# Reading the interface of a FliT minibinder

The starting design was a 93-residue minibinder that sat against the helices of the flagellar protein FliT from Chromatiales, using its own helices 2 and 3 and nearby loops. All structures here were modelled, and all binding outcomes were predicted from them rather than measured.

Target: MSRAKANSVQVSSMSGGRSQALDALLENSLKMLRLAESEDWLDVIQTGILRKQMIDDFFETPVSAGEENDVARVLRRMLQINEEIEEMAVHSRGGLGENIGAIQQGRRAVTAYSENTASALARGSLE

Starting binder: MSRRRRSRRERREALADRRTPLGISFSDLFDQLVGYFRLVEAGLDMPEEIERVRRQLRRQFPDVPLSEILADVAEELGPDFSAVGDYYDRLLD

Structure prediction before any mutation:
């Protein structure tokens, strides 16, 4: 209930809105970690798409003096979280490989050596 | 090379949308790398964090040359930011 008391807080507080955006980034990343711990890999991907948009939105405004260390702290936490998710995914590789293969469009099955016969490739590498 | 050039563009666009087998997309890692360079633009020194993201990119996307990634970072940051050049020499060593 977002707009309550807008009159008293409507001042475009530089640190207030930026602080909320940083909190949302961190909360989103922690959600990705919990989803990875539960092996909900499709939801990790969906939540990461939202994280990307949050990152893009945040950096539309330059980092101002006094914000640098808070921004760096959140980005470092996100880096640690990414590394933990990577490790969990490696340990879950058998089941994860099949699910990600269904979502991932070309890395594993199609582009490496072409499952199509050589004659099909020789004729039309262009589709 | 002409026909492969078109095919390469299509594959490059597909690569940009490609997700890792680990649930994190190429564009997510790329945006984090840009974020660290924006912090360098703001006056921080972040060589360790940039190195760690670079290693993740090399592990998860070994078929994408680092020079292409750094060129794309420089385009994203724009002509006002020159620090990528300083890191470029260190990262290519």
């Amino acid at each position: 209930m977002s707009r309550a008391k807008a009159n008293s807080v409507q001042v475009s507080s530089m640190s207030g809105g930026r602080s909320q955006a940083l909190d949302a980034l961190l909360e989103n990343s922690l959600k990705m970690l919990r989803l990875a711990e539960s092996e909900d890999w499709l939801d990790v991907i969906q939540t990461g798409i939202l994280r990307k948009q949050m990152i893009d939105d945040f950096f539309e405004t330059p980092v101002s003096a006094g914000e640098e260390n808070d921004v760096a702290r959140v980005l470092r936490r996100m880096l640690q979280i990414n590394e933990e998710i990577e490790e969990m995914a490696v340990h879950s590789r058998g089941g994860l490989g099949e699910n990600i293969g269904a979502i991932q469009q070309g890395r594993r099955a199609v582009t490496a050596y072409s499952e199509n016969t050589a004659s099909a490739l020789a004729r039309g590498s262009l589709e | 090379m002409s026909r492969r050039r078109r095919s390469r563009r299509e594959r490059r666009e597909a690569l940009a949308d490609r997700r890792t087998p680990l649930g994190i997309s190429f564009s997510d890692l790329f945006d984090q790398l840009v974020g660290y360079f924006r912090l360098v633009e703001a006056g921080l020194d972040m060589p360790e964090e940039i190195e760690r993201v670079r290693r993740q990119l090399r592990r998860q996307f070994p078929d994408v040359p680092l020079s292409e990634i750094l060129a794309d970072v420089a385009e994203e940051l724009g002509p006002d930011f020159s620090a990528v050049g300083d890191y470029y020499d260190r990262l290519l060593d």

Binder helix 2 ran from a charged patch at target R51 and K52 to a nonpolar one around V71 and A72. Helix 3 lay over target L79, while the loop before helix 2 reached target E86. Every substitution below was made in the binder, on the running best.

## Helix 3 and the loop before helix 2

Basically, V53M pushed predicted binding sharply upward, and it was carried forward. Valine and methionine both packed against target L79. The longer, more flexible side chain may have fitted that leucine better, though the contacts alone did not explain so large a gain.

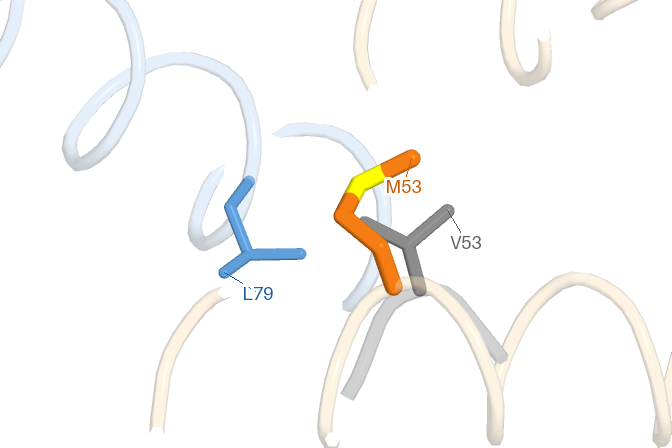
V53M beside target L79, with the old side chain gray, the new one orange and target residues blue. The close-ups each come from a single predicted structure, whose polar contacts are dashed; a bond that most other predictions lack is treated as absent in the text.

The binder with Q32L+E49V+R52E was a far weaker predicted hit than the running best and was dropped. It had no reliable placement on FliT. Binder Q32 had hydrogen-bonded to target N82, while E49 and R52 had formed salt bridges with target R76 and E83. Removing those pairings and putting an acid near E83 plausibly hurt, but the effects could not be separated.

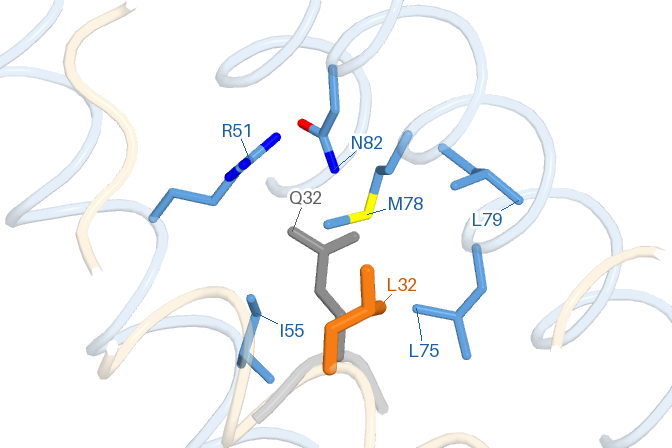
Q32L overlaid on the earlier pose, near target I55, M78 and N82.

With L22A adopted, the target was expected to be held more tightly, making this the running best. Leucine had touched target I85, E86 and A89. Alanine gave up A89 but hydrogen-bonded to E86 through its backbone. Binder T20 also gained a hydrogen bond to E86, while binder R59 lost its salt bridge there. The smaller side chain probably let the loop settle against the glutamate.

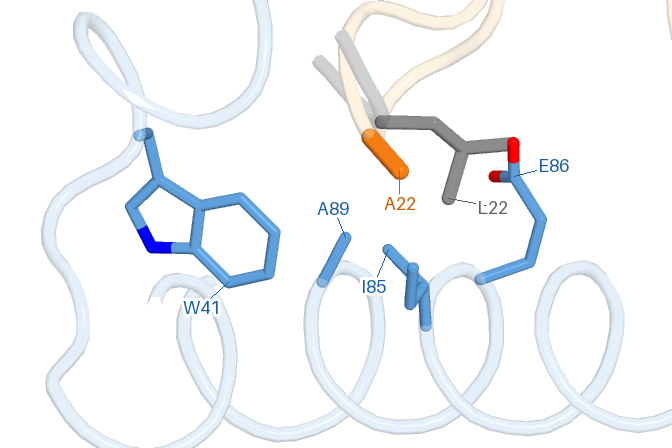
L22A with target W41, I85, E86 and A89.

## Helix 2 and its surroundings

Predicted engagement of the target by the R19Q+L44Q+M46V design persisted about unchanged, so the running best stayed. Position 19 still only grazed the target. Binder Q44 kept the contact with target E68 and added a hydrogen bond to N69, whereas V46 lost most of methionine's packing against target A72 and R76. These changes either offset each other or mattered little.

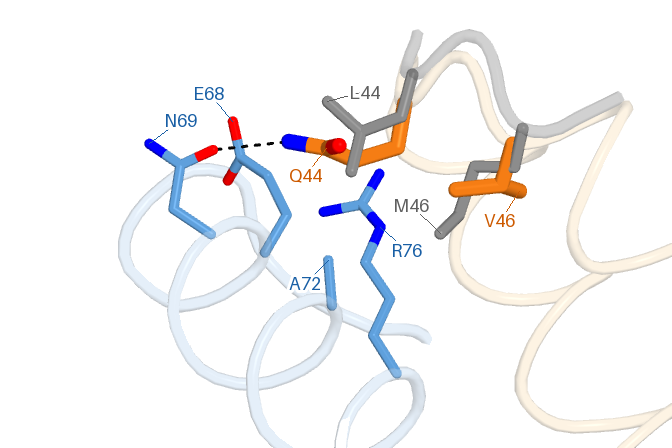
L44Q+M46V with target E68, N69, A72 and R76.

The R38M+L39F+L44Y design was predicted to engage the target far less strongly than the running best, and was discarded. Binder R38 had rested on target F59, L39 among V63, E68, V71 and A72, and L44 on E68. The aromatic rings may have crowded this patch, but no trustworthy pose emerged to show it.

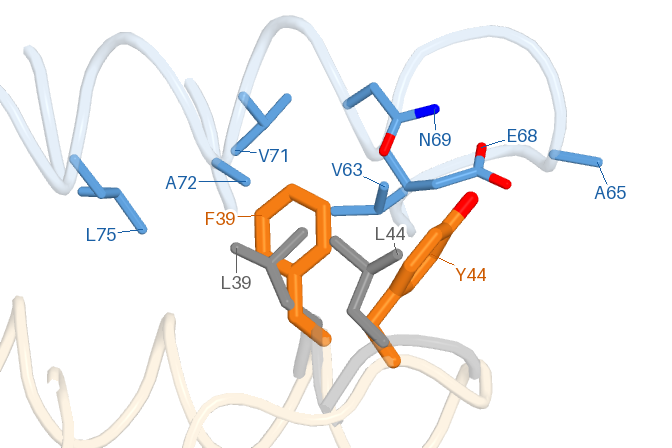
L39F+L44Y overlaid on the earlier pose, near target V63, E68, V71 and A72.

So, E51R versus the running best: predicted binding was about the same, and the substitution was not kept. Neither side chain touched the target steadily, which probably explained why reversing the charge did so little.

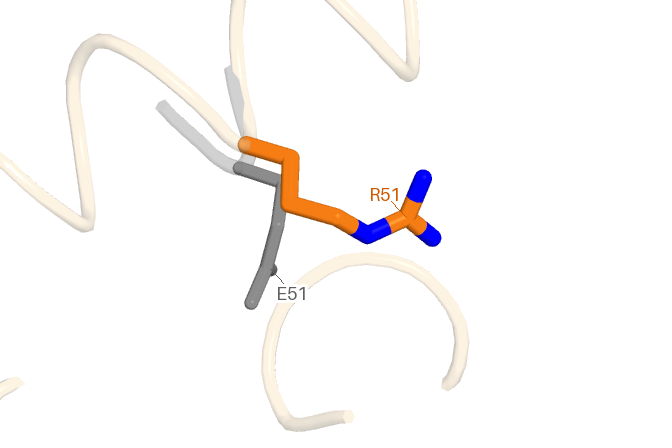
E51R, with no target residue close enough to draw.

Basically, Y36L+E41A+L70A moved computed binding up, and all three were carried forward. Binder Y36 had packed against target L75 and hydrogen-bonded to its backbone. Leucine gave up that bond but touched both L75 and L79, a sensible match for a nonpolar surface. Binder positions 41 and 70 made no lasting target contact, yet could have affected the fold, so the credit belonged to the set.

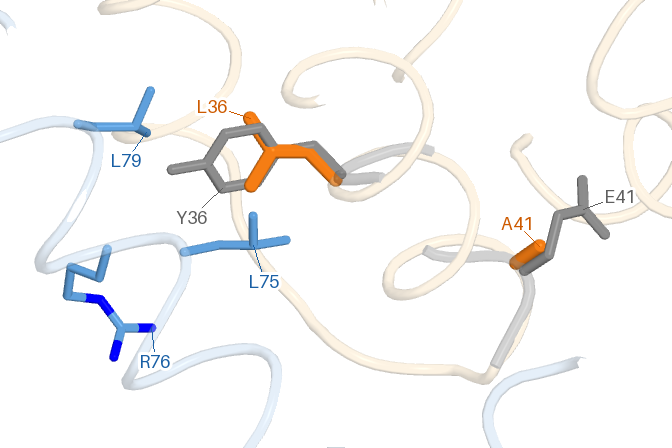
Y36L+E41A with target L75, R76 and L79.

The binder with R19H was a comparable predicted hit to the running best and was left aside. Arginine had brushed target I45 and I49, while histidine lay against target R107. Changing partners with so little effect suggested a peripheral position.

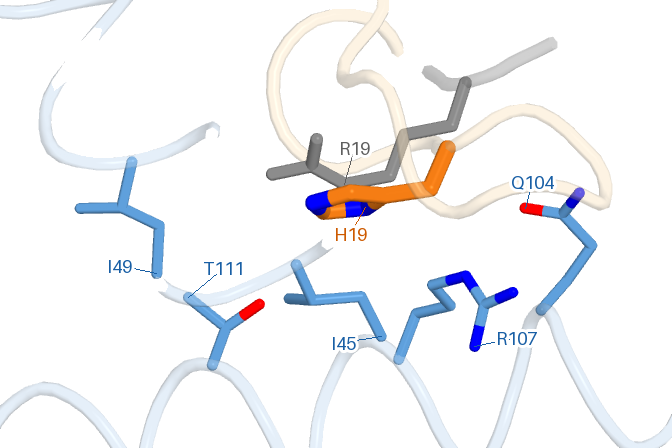
R19H with target I45, I49 and R107.

## Around target V71, N82 and E86

With L39A in place, the target was predicted to be held more weakly, so leucine stayed. It had nestled against target E68, V71 and A72, whereas alanine made no steady contact. Binder L44 picked up A72, apparently without making up for the missing nonpolar bulk.

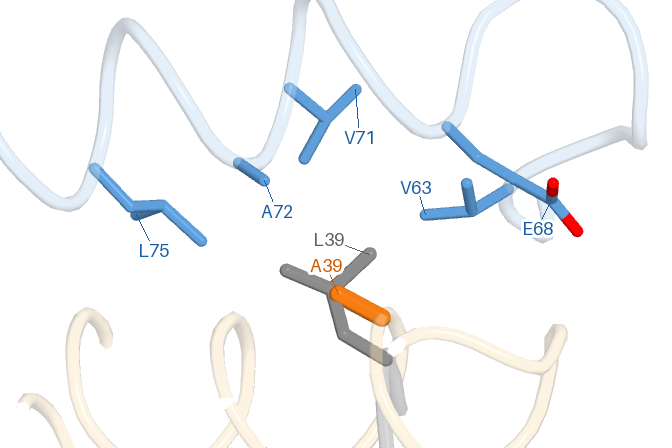
L39A with target E68, V71 and A72.

Modelled engagement by the A22F+I24F+L44A design waned, and it was not kept. Binder F22 reached target A89 and V90, and F24 added target M32 and I85. However, the hydrogen bonds from binder T20 and the position 22 backbone to target E86 vanished, although the R59 salt bridge returned. Binder A44 scarcely reached target E68. The extra packing may have cost the loop its close fit, though no substitution was isolated.

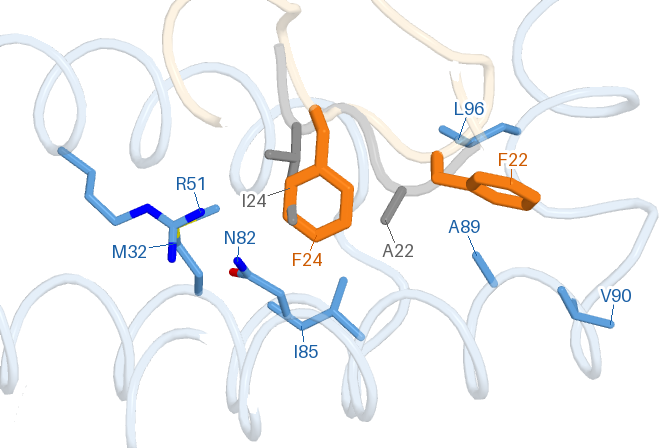
A22F+I24F with target M32, N82, I85, A89 and V90.

The L39H design engaged the target far less strongly than the running best in the prediction, and was rejected. No dependable pose remained. Histidine is flat and polar, and probably suited the patch at target V71 and A72 poorly. Together with L39A, this suggested that the site needed both bulk and nonpolar character.

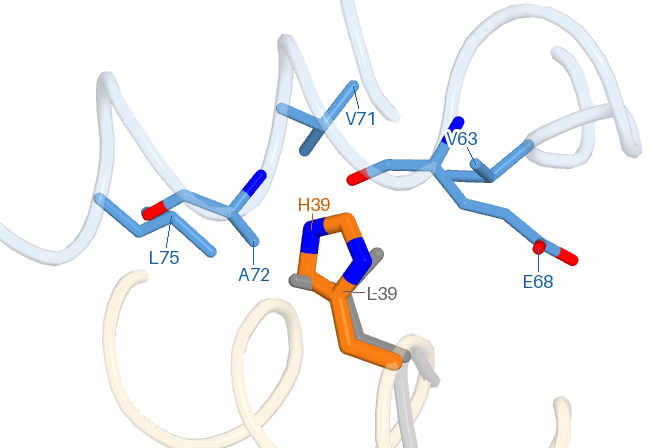
L39H overlaid on the earlier pose, near target E68, V71 and A72.

So, Q60Y against the running best: they were computed to bind about equally, and glutamine stayed. Tyrosine packed against target E86, which glutamine had only skimmed, and the pose shifted. The added contact brought no clear benefit.

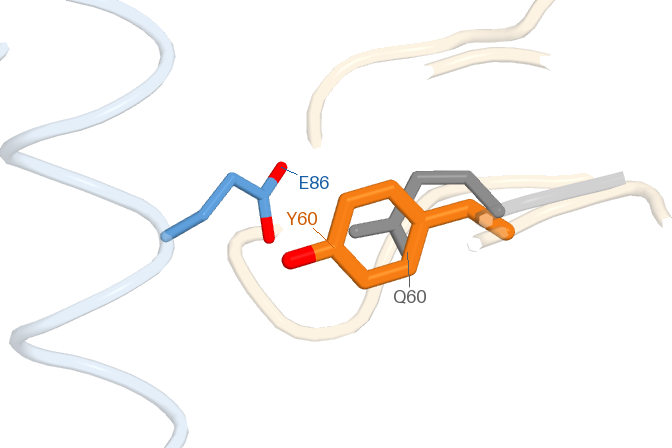
Q60Y beside target E86.

Basically, Q32L+L39E+R52K drove predicted binding steeply downward, and it was dropped. The binder moved on the target. Position 32 lost target M78 and N82, while E39 left the V71 patch and only grazed target R51 and I55. Binder K52 retained the salt bridge to target E83. A charge at position 39 was a plausible culprit given the single substitutions there, but Q32L could also have contributed.

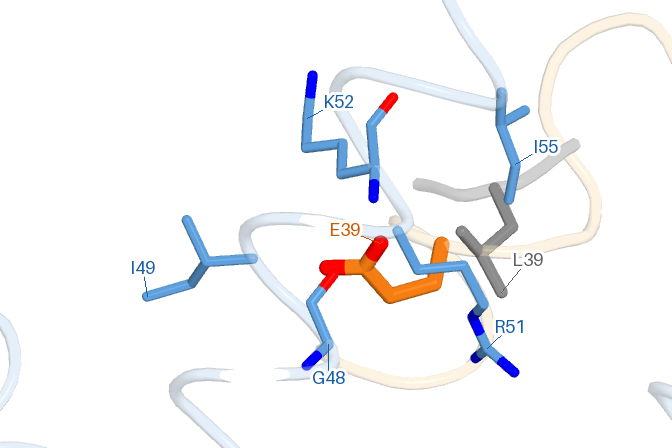
L39E near target R51 and I55, with the old binder overlaid on the new pose.

The binder with Q32M+L36F+L39N was a much weaker predicted hit, so the running best stood. It could not be placed with confidence. Methionine could not reproduce glutamine's hydrogen bonding to target N82, phenylalanine added bulk where leucine had met target L75 and L79, and asparagine made position 39 polar. Any of these might have contributed.

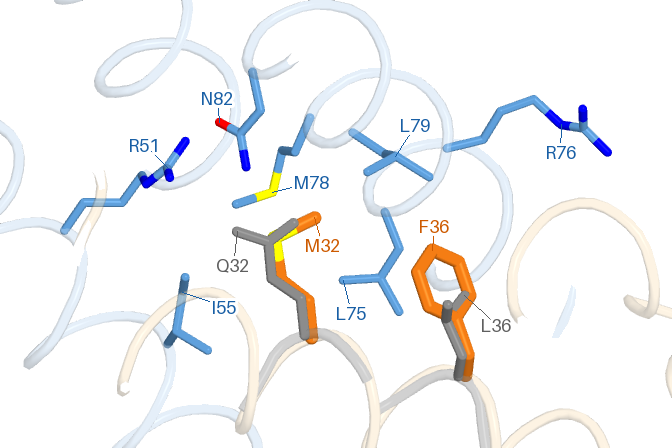
Q32M+L36F with target L75, M78, L79 and N82.

## Facing target E83, E68 and E86

Had R52N been adopted, the target would have been held about equally tightly, according to the prediction. Arginine, which stayed, packed against target L79 and E83 and formed a salt bridge with the latter. Asparagine hardly reached E83, so that bridge appeared dispensable.

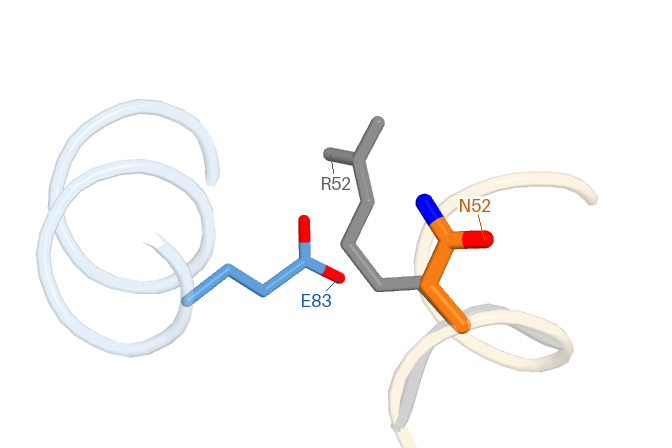
R52N near target E83, with the old binder overlaid on the new pose.

Predicted engagement by the L44G design held roughly steady, and it was not carried forward. Glycine lost most of leucine's contact with target E68, while binder A42 gained contact with target V63. Unlike binder L39, this leucine seemed to contribute little.

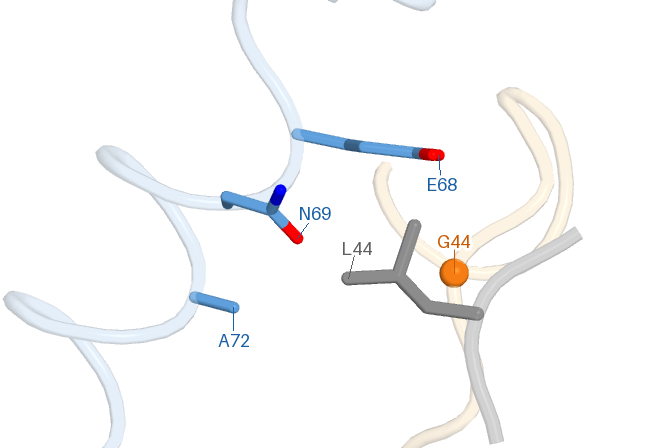
L44G with target E68, N69 and A72.

The T20S design was predicted to engage the target about as strongly as the running best, which stayed in place. Serine lost threonine's packing against target E86 but kept the hydrogen bond, suggesting that the methyl group was unnecessary.

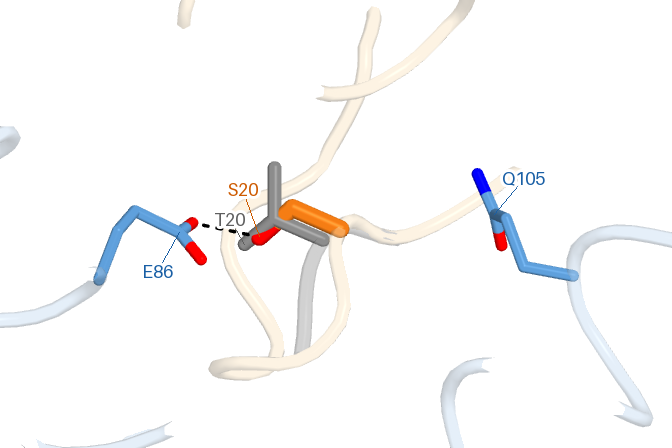
T20S near target E86 and Q105, with the old binder overlaid on the new pose.

## The interface as a whole

The overall best design carried L22A+Y36L+E41A+V53M+L70A. It had a confidently modelled interface and was predicted to bind far better than the start.

Its sequence: MSRRRRSRRERREALADRRTPAGISFSDLFDQLVGLFRLVAAGLDMPEEIERMRRQLRRQFPDVPLSEIAADVAEELGPDFSAVGDYYDRLLD

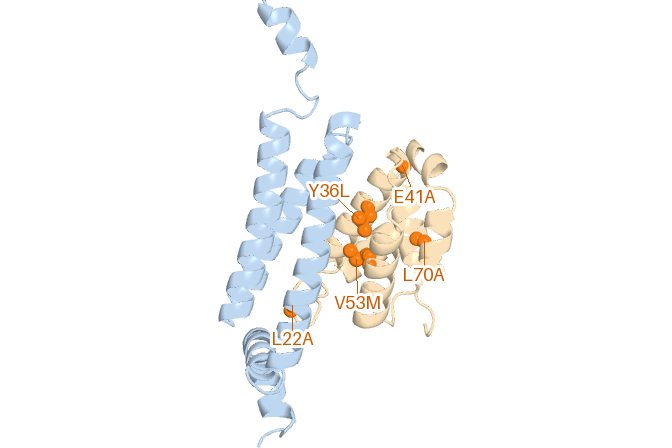
The final complex, with the target pale blue, the binder pale orange and side chains that differ from the start as orange spheres.

The predictions favored flexible or branched nonpolar side chains along the target helix from V71 to L79. The clearest cases were binder L39 against target V71 and A72, and binder M53 against target L79. Binder L36 fitted the same pattern, though it arrived with other substitutions. Beside target E86, they favored a small residue at binder position 22, with hydrogen bonds from the loop backbone and from threonine or serine at position 20.

Binder D28, D31 and E49 kept their salt bridges with target R51, K52 and R76, and binder Q32 its hydrogen bond to target N82. None was tested alone, although every design that replaced Q32 fared far worse. Binder positions 19, 44, 51, 52 and 60 tolerated the single substitutions tried.

Above all, the predictions argued against shrinking binder L39 or making it polar. Less certainly, because the evidence came from combined substitutions, they also argued against phenylalanine at positions 36 and 39 or in the loop beside target E86.